The target is a RidA family protein from Actinomycetes: MSGQIARLGDGTAVAPGDLAGQVAQALRNTGRALAGADASFEDVVRLTFYVTDWAPEKIGPFMAGIESVVEELGLPWPLPPASLIGVDYLFEPDVLVELEATAIAQ

The starting binder is a nanobody: QVQLVESGGGMVQPGGSLRLSCAASGFTGKIVLTSWVRRAPGKGPEWVSTISYDGSFISYADSVKGRFTISRDNAKNTLYLQMNSLKPEDTALYYCATLTRYEGVEDLHWGQGTQVTVSS

In silico complex, binder last:
Amino acid sequence: MSGQIARLGDGTAVAPGDLAGQVAQALRNTGRALAGADASFEDVVRLTFYVTDWAPEKIGPFMAGIESVVEELGLPWPLPPASLIGVDYLFEPDVLVELEATAIAQ
Amino acid sequence: QVQLVESGGGMVQPGGSLRLSCAASGFTGKIVLTSWVRRAPGKGPEWVSTISYDGSFISYADSVKGRFTISRDNAKNTLYLQMNSLKPEDTALYYCATLTRYEGVEDLHWGQGTQVTVSS
């Protein structure tokens, strides 16, 4: 899966400066991409989060973003194996997180 | 491969106390952060508390500040959550989550959870 960021289909930025909001939106966008490939989060074997300027104090907003969409998206709980990678910056300056999902279809 | 095993849950009256444990094994690299997350019946997961491996960073959700204390025993790779002054709204399945680091990649792992029920 291509990386997903907090953008709407028309490119509109979502939740500038809000890591929790961006994590939530990246997950929503990932759900749409999975559905387009006739898959769901139940088919996901790994999630990889790229987070700009990662530091331990960001764990709260990061987890809150995930928590906010668990029921909305029907995320499996516990989540599939996940990696978090700290980076200096992503595609654009306002992007705080990028999410990649690896899924196995039948 | 990575195993996180939670224990210490149970039934307790409001105002009571419980101590949760989470034992970690089978991971590659080193532990960076460990967290407690809880999921109440019919609700999504809620982050509770985080501690860094060296203890230099500790944080709590507002809903548990002053009542819960996170700690760890690095020799045993075990995370603890001391829960005091428990309330019915603390009823949930409590999971530990561990962020490990190996060769510049940090991986997040979850356990199965231990049930905490607070009722009179």
């Amino acid at each position: 899966m291509s990386g997903q960021i907090a953008r709407l289909g028309d490119g509109t930025a979502v939740a500038p400066g809000d890591l929790a909001g961006q994590v939530a939106q990246a997950l929503r966008n990932t759900g749409r991409a999975l559905a387009g490939a006739d898959a769901s989060f139940e088919d996901v074997v790994r999630l990889t989060f790229y987070v700009t300027d990662w530091a331990p104090e960001k764990i709260g907003p990061f987890m809150a973003g995930i928590e906010s969409v668990v029921e909305e998206l029907g995320l499996p709980w516990p989540l599939p194996p996940a990696s978090l990678i700290g980076v200096d910056y992503l595609f654009e300056p306002d992007v705080l997180v990028e999410l990649e999902a690896t899924a196995i279809a039948q | 491969q990575v195993q996180l095993v939670e224990s210490g849950g149970g039934m307790v009256q409001p105002g009571g106390s419980l101590r949760l444990s989470c034992a970690a094994s089978g991971f590659t690299g080193k532990i960076v952060l460990t967290s407690w997350v809880r999921r109440a019946p019919g609700k999504g997961p809620e982050w509770v508390s985080t501690i860094s491996y060296d203890g230099s960073f500790i944080s709590y959700a507002d809903s548990v500040k002053g009542r819960f204390t996170i700690s760890r025993d690095n020799a045993k790779n075990t995370l603890y959550l001391q829960m005091n002054s428990l309330k019915p709204e603390d009823t949930a399945l409590y999971y530990c989550a561990t962020l490990t680091r190996y060769e510049g990649v940090e991986d997040l792992h979850w356990g199965q959870g231990t049930q905490v029920t607070v009722s009179s």

The site spans a helical face (target Pro56 to Glu71), a loop (target Trp77 to Leu79) and a strand (target Ala82 to Gly86), with target Arg46 and Trp54 nearby. The binder's framework, CDR1 and CDR2 cover the helical face and loop, while CDR3 pairs with the strand. Numbering is sequential along each chain, not an antibody scheme. All structures are computed models, and all binding outcomes are predictions drawn from them.

The first variant changes binder Leu33 to Phe, Val105 to Leu, Asp107 to Tyr and Leu108 to Asn. Leu33 touches target Pro56 and Ile59, Val105 grazes the strand, Asp107 bonds to target Arg46 and Ser83, and Leu108 pairs with target Ala82. The predicted interface is far less stable. No reliable arrangement emerges, so the cause cannot be traced.

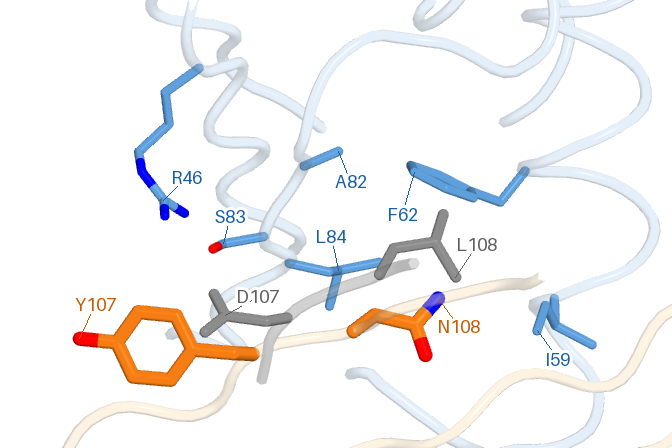
Asp107 to Tyr and Leu108 to Asn near target Arg46, Ala82 and Ser83, with old side chains gray, new ones orange and target residues blue. Dashes in these pictures mark polar contacts in a single prediction; a bond that most other predictions lack is treated as absent in the text.

Again from the start, Ser35 changes to Met, Leu99 to Phe, Val105 to Ile and Asp107 to Asn. The first three only skim the target, while Asp107 forms a salt bridge with target Arg46. Predicted recognition is better, and all four changes carry forward. Met35 rests against target Ile59 and Met63, Phe99 against target Ile59 and Leu84, and Ile105 against target Ile85. Asn107 keeps only the hydrogen bond to target Ser83. Fuller hydrophobic contact probably explains the gain, though no change is isolated.

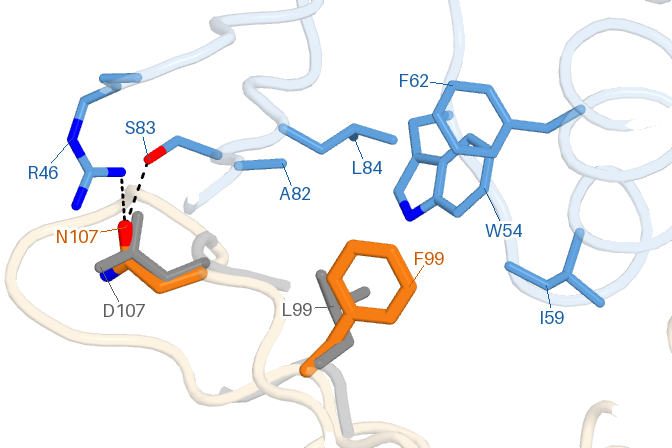
Asp107 to Asn and Leu99 to Phe near target Arg46, Ile59, Ser83 and Leu84.

Next come Gly29 to Tyr, Gly104 to Asp and Asn107 to Asp. Neither glycine has a steady contact, and Asn107 bonds to target Ser83. Should these be adopted, the target is expected to be held about equally tightly, so they are set aside. Tyr29 finds no partner, Asp104 brushes the strand, and Asp107 restores the bridge to target Arg46, which seems to add little.

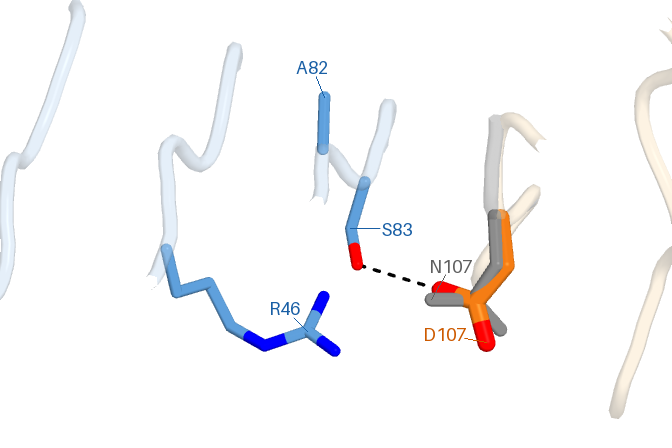
Asn107 to Asp beside target Arg46 and Ser83.

Thr34 to Glu is combined with Met35 to Ser, Ile105 to Val and Glu106 to Leu. Thr34 has no partner, Met35 touches target Ile59 and Met63, Ile105 touches target Ile85, and Glu106 hydrogen-bonds to target Trp54 and Leu84. The prediction flags a possible affinity loss. Glu34 makes no contact, and Val105 and Leu106 keep the same neighbors, minus the Trp54 bond. Ser35 loses both contacts, a plausible cause.

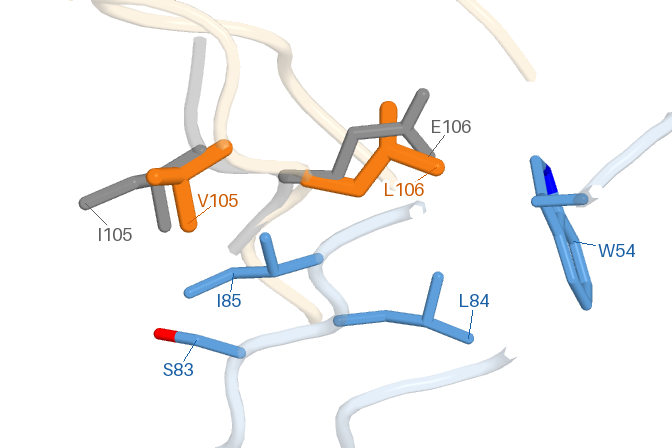
Glu106 to Leu and Ile105 to Val near target Trp54, Leu84 and Ile85.

Another variant takes Leu33 to Met, Met35 to Gly, Thr50 to Asn and Asn107 to Ile. Leu33 meets target Pro56, Met35 and Thr50 share target Ile59, and Asn107 bonds to target Ser83. The computed effect is to reduce binding greatly. Met33 keeps its contact, but Gly35 has none, Asn50 scarcely reaches, and Ile107's side chain cannot hydrogen-bond. These losses probably add up.

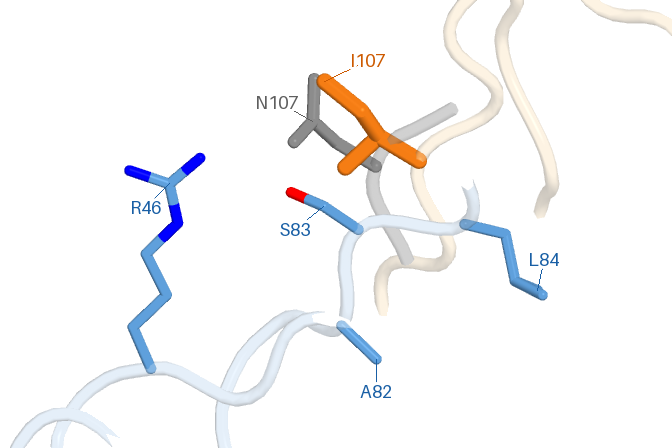
Asn107 to Ile near target Arg46, Ala82 and Ser83.

Glu106 to Lys alone replaces the side chain bonded to target Trp54. The modeled interface is about as stable as before, and Glu106 stays. Lysine lies against target Trp54 and keeps the backbone bond to target Leu84, so nonpolar contact may offset the lost hydrogen bond.

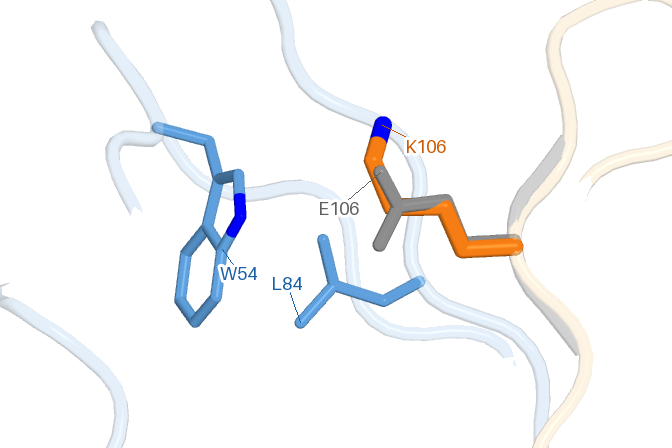
Glu106 to Lys beside target Trp54 and Leu84.

Met35 to Phe and Phe57 to Ile, both on the helical face, accompany Glu106 to Met and Asn107 to Thr, both bonded to the strand. Predicted recognition is poorer. Phe35 and Met106 keep the same neighbors, but Ile57 loses target Glu57, the bonds to target Trp54 and Ser83 go, and binder Trp47 leaves target Met63. Any of these could contribute.

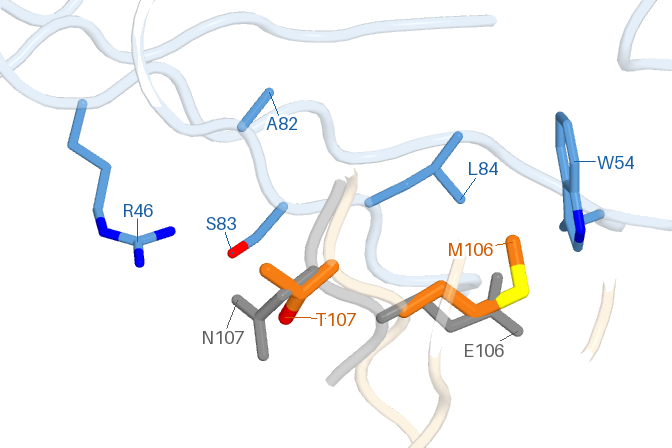
Glu106 to Met and Asn107 to Thr near target Trp54, Ser83 and Leu84.

Glu106 to Arg again alters only the residue bonded to target Trp54 and Leu84. With it, the target is expected to be held more tightly, making this the best design so far. Arginine lies against both and keeps the backbone bond. Its flat guanidinium group may suit the tryptophan ring, although the contacts do not distinguish it from lysine.

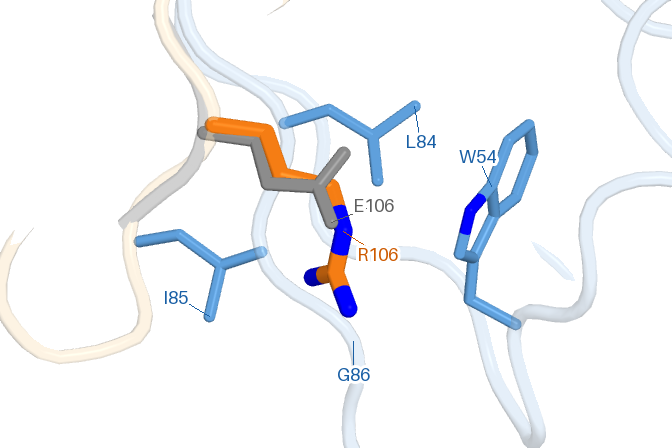
Glu106 to Arg near target Trp54 and Leu84 to Gly86.

Arg106 to Met removes the charge beside target Trp54 and Leu84. The prediction flags no real shift in affinity, and Arg106 stays. Methionine makes the same contacts, suggesting that a positive charge is not required.

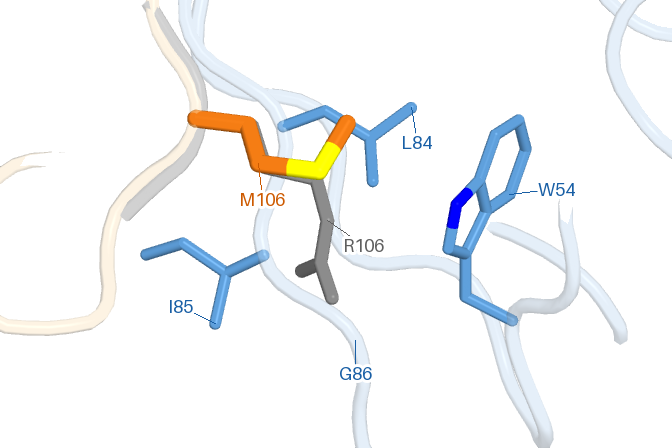
Arg106 to Met near target Trp54 and Leu84.

Gly29 to His, Thr100 to Asp and Tyr102 to His alter binder positions with no lasting target contact. The computed effect is to improve binding, and all three carry forward. The new residues also stay off the target, while binder Trp47 gains target Ile59. An effect on loop shape is possible, but the contacts do not settle it.

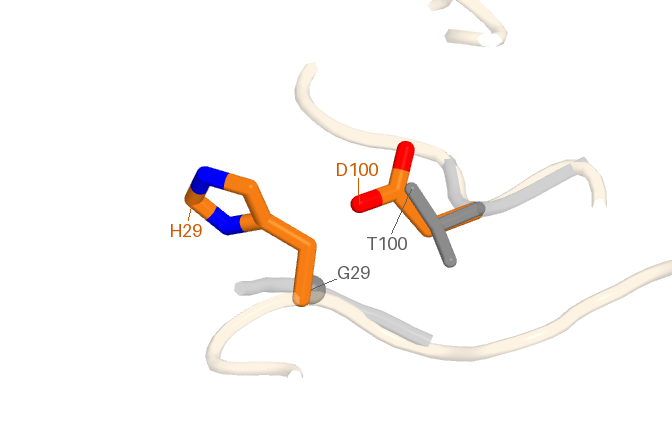
Gly29 to His and Thr100 to Asp, with no target residue close enough to draw.

Three reversions follow: Asp100 to Thr, Ile105 to Val and Arg106 to Glu. Asp100 has no partner, Ile105 touches target Ile85, and Arg106 touches target Trp54 and Leu84. The predicted interface is less stable. Val105 keeps its contact and Glu106 regains its bond to target Trp54, so contacts explain little, but the result agrees with the earlier preference for arginine over glutamate.

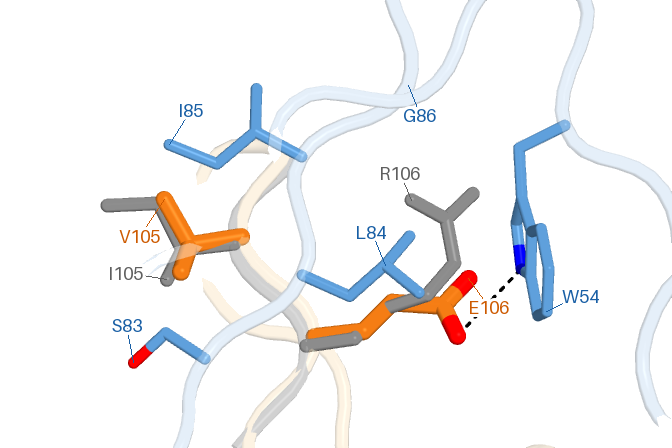
Arg106 to Glu and Ile105 to Val near target Trp54, Leu84 and Ile85.

Met35 to Ile comes with Phe99 to Met, Gly104 to Pro and Arg106 to Tyr. Met35 spans target Ile59 and Met63, Phe99 and Arg106 share target Leu84, and Gly104 skims the strand. Predicted recognition is far poorer. Pro104 and Tyr106 preserve the old contacts, but Ile35 loses target Ile59, Met99 shifts to target Trp54, and binder Trp47 loses target Ile59, Gly60 and Met63. A loosened grip on the helical face is a likely reason.

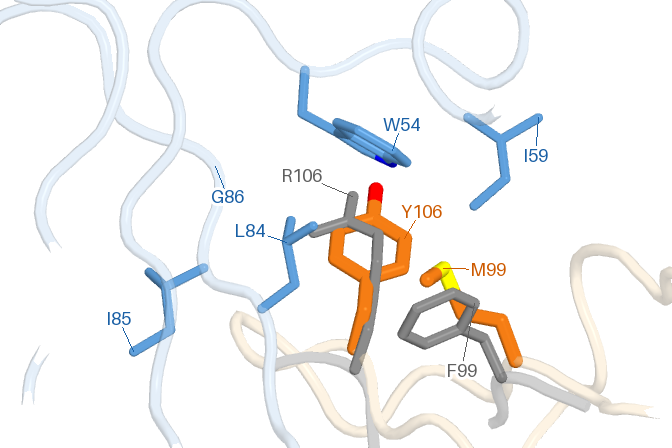
Arg106 to Tyr and Phe99 to Met near target Trp54, Ile59 and Leu84.

Phe57 to Asn, Arg106 to Ile and Asn107 to Lys replace the partners of target Pro56 and Glu57, Trp54 and Leu84, and Ser83, respectively. Should they be adopted, the target is expected to be held far more weakly. The model finds no dependable placement, so repulsion between Lys107 and target Arg46 is only a conjecture.

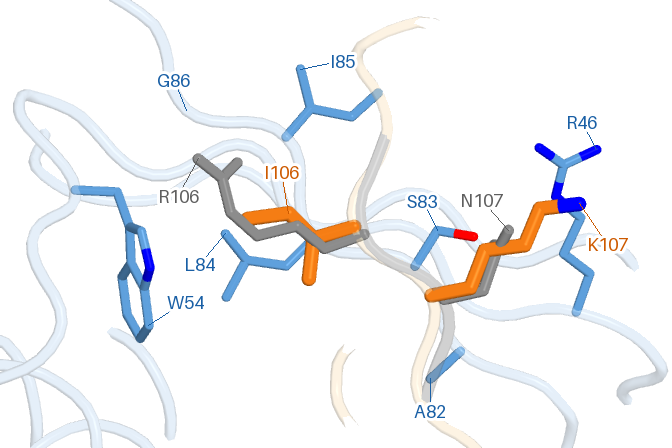
Arg106 to Ile and Asn107 to Lys near target Arg46, Trp54 and Ser83.

Arg101 to Lys changes a CDR3 residue without a steady target partner. The prediction flags essentially unchanged affinity, and Arg101 stays. Lysine keeps the charge and likewise makes no contact, which probably explains the indifference.

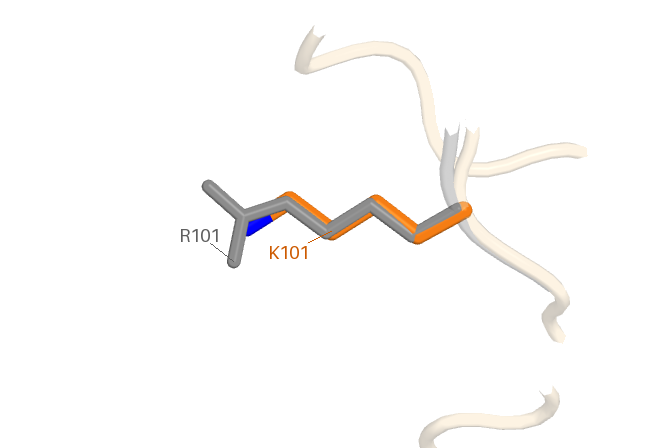
Arg101 to Lys, with no target residue near enough to show.

Met35 to Leu joins Ile105 to Leu, Arg106 to Trp and Leu108 to Asn. Met35 touches target Ile59 and Met63, and the others line target Ile85, Leu84 and Ala82. The computed effect is to reduce binding greatly. Leu105 adds target Ser83, Trp106 adds target Pro56 and Asn108 keeps its backbone bond, yet Leu35 hardly reaches the helix. That gap, or a polar side chain at 108, may outweigh the additions.

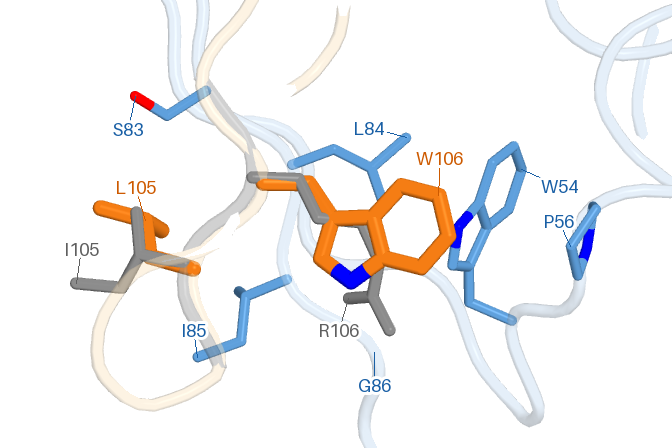
Arg106 to Trp and Ile105 to Leu near target Trp54, Pro56, Ser83 and Ile85.

Phe57 changes to Leu, Gly104 to Leu and Asn107 to Tyr. Phe57 covers target Pro56 and Glu57, Gly104 grazes the strand, and Asn107 bonds to target Ser83. The modeled interface is less stable. Both leucines keep the old contacts, but Tyr107 drops the hydrogen bond and binder Trp47 loses target Ile59 and Gly60, either of which may matter.

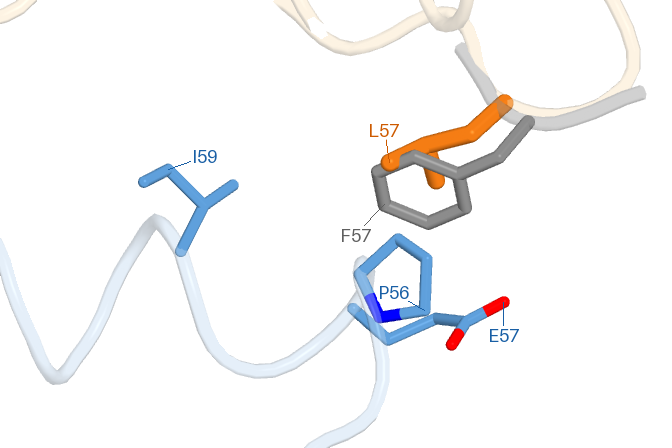
Binder Phe57 to Leu beside target Pro56, Glu57 and Ile59.

Within CDR3, Phe99 changes to Ser, Gly104 to Asn, Ile105 to Thr and Leu108 to Phe. Gly104 brushes the strand, while the others touch target Leu84, Ile85 and Ala82, respectively. Predicted recognition is far poorer. Asn104 gains a backbone bond to target Gly86, Thr105 keeps its contact and Phe108 reaches target Ile59 and Leu84, but Ser99 touches nothing steadily. Losing the aromatic ring at 99 may cost more than these gains supply.

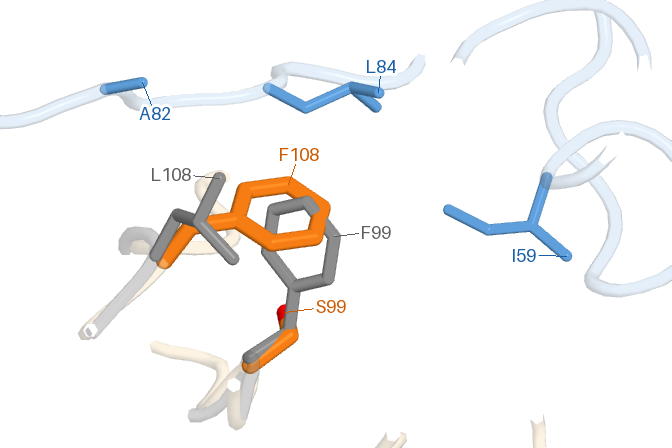
Leu108 to Phe and Phe99 to Ser near target Ile59, Ala82 and Leu84.

Ile31 to Pro accompanies Met35 to Ser, Asp100 to Thr and Arg106 to Glu. Ile31 and Asp100 lack partners, Met35 touches target Ile59 and Met63, and Arg106 touches target Trp54 and Leu84. With these changes, the target is expected to be held far more weakly. Ser35 only grazes the helix, Glu106 keeps just its backbone bond, and binder Phe99 moves from target Leu84 to Ile59. Thinner contact on both patches is a likely cause, and proline may also distort CDR1.

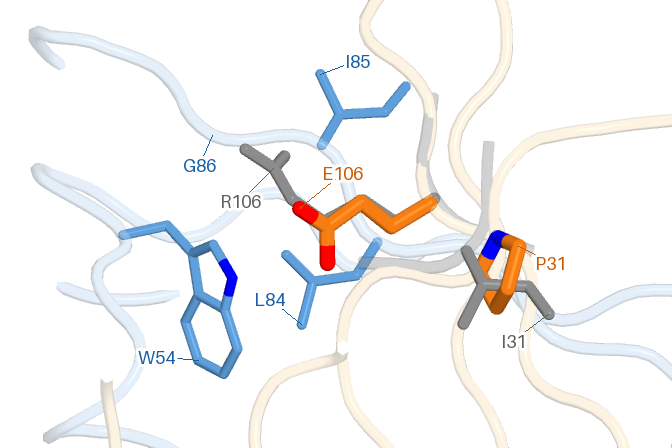
Arg106 to Glu and Ile31 to Pro, with target Trp54 and Leu84 to Gly86.

The best design overall carries Gly29 to His, Ser35 to Met, Leu99 to Phe, Thr100 to Asp, Tyr102 to His, Val105 to Ile, Glu106 to Arg and Asp107 to Asn. Its interface is modeled with confidence, and it is predicted to bind far better than the start: QVQLVESGGGMVQPGGSLRLSCAASGFTHKIVLTMWVRRAPGKGPEWVSTISYDGSFISYADSVKGRFTISRDNAKNTLYLQMNSLKPEDTALYYCATFDRHEGIRNLHWGQGTQVTVSS

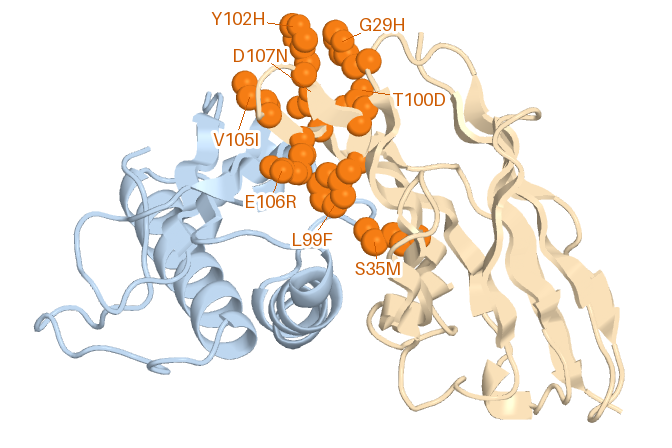
The final complex, target pale blue and binder pale orange, with side chains that differ from the start as orange spheres.

The predictions favor a binder that covers the target's hydrophobic patches while pairing with its strand. Binder Pro45, Trp47, Tyr95 and Trp110, never varied, supply framework contacts to the helical face and the target Trp77 loop. The backbones of binder 106 and 108 bond to target Leu84 and Ala82.

The clearest side-chain preference is at 106, where Arg, or about equally Met, lies against target Trp54. Grouped changes also favor a long, flexible Met35 for target Ile59 and Met63, aromatic Phe57 and Phe99 for target Pro56 and Leu84, aliphatic Ile105 and Leu108 along the strand, and a small hydrogen-bonding residue at 107 for target Ser83. His29, Asp100 and His102 are favored as a set, and the salt bridge to target Arg46 appears optional.

The predictions disfavor variants that shorten 35 or 99, put bulky residues at 107 or replace Leu108, though each of these was tested only alongside other changes.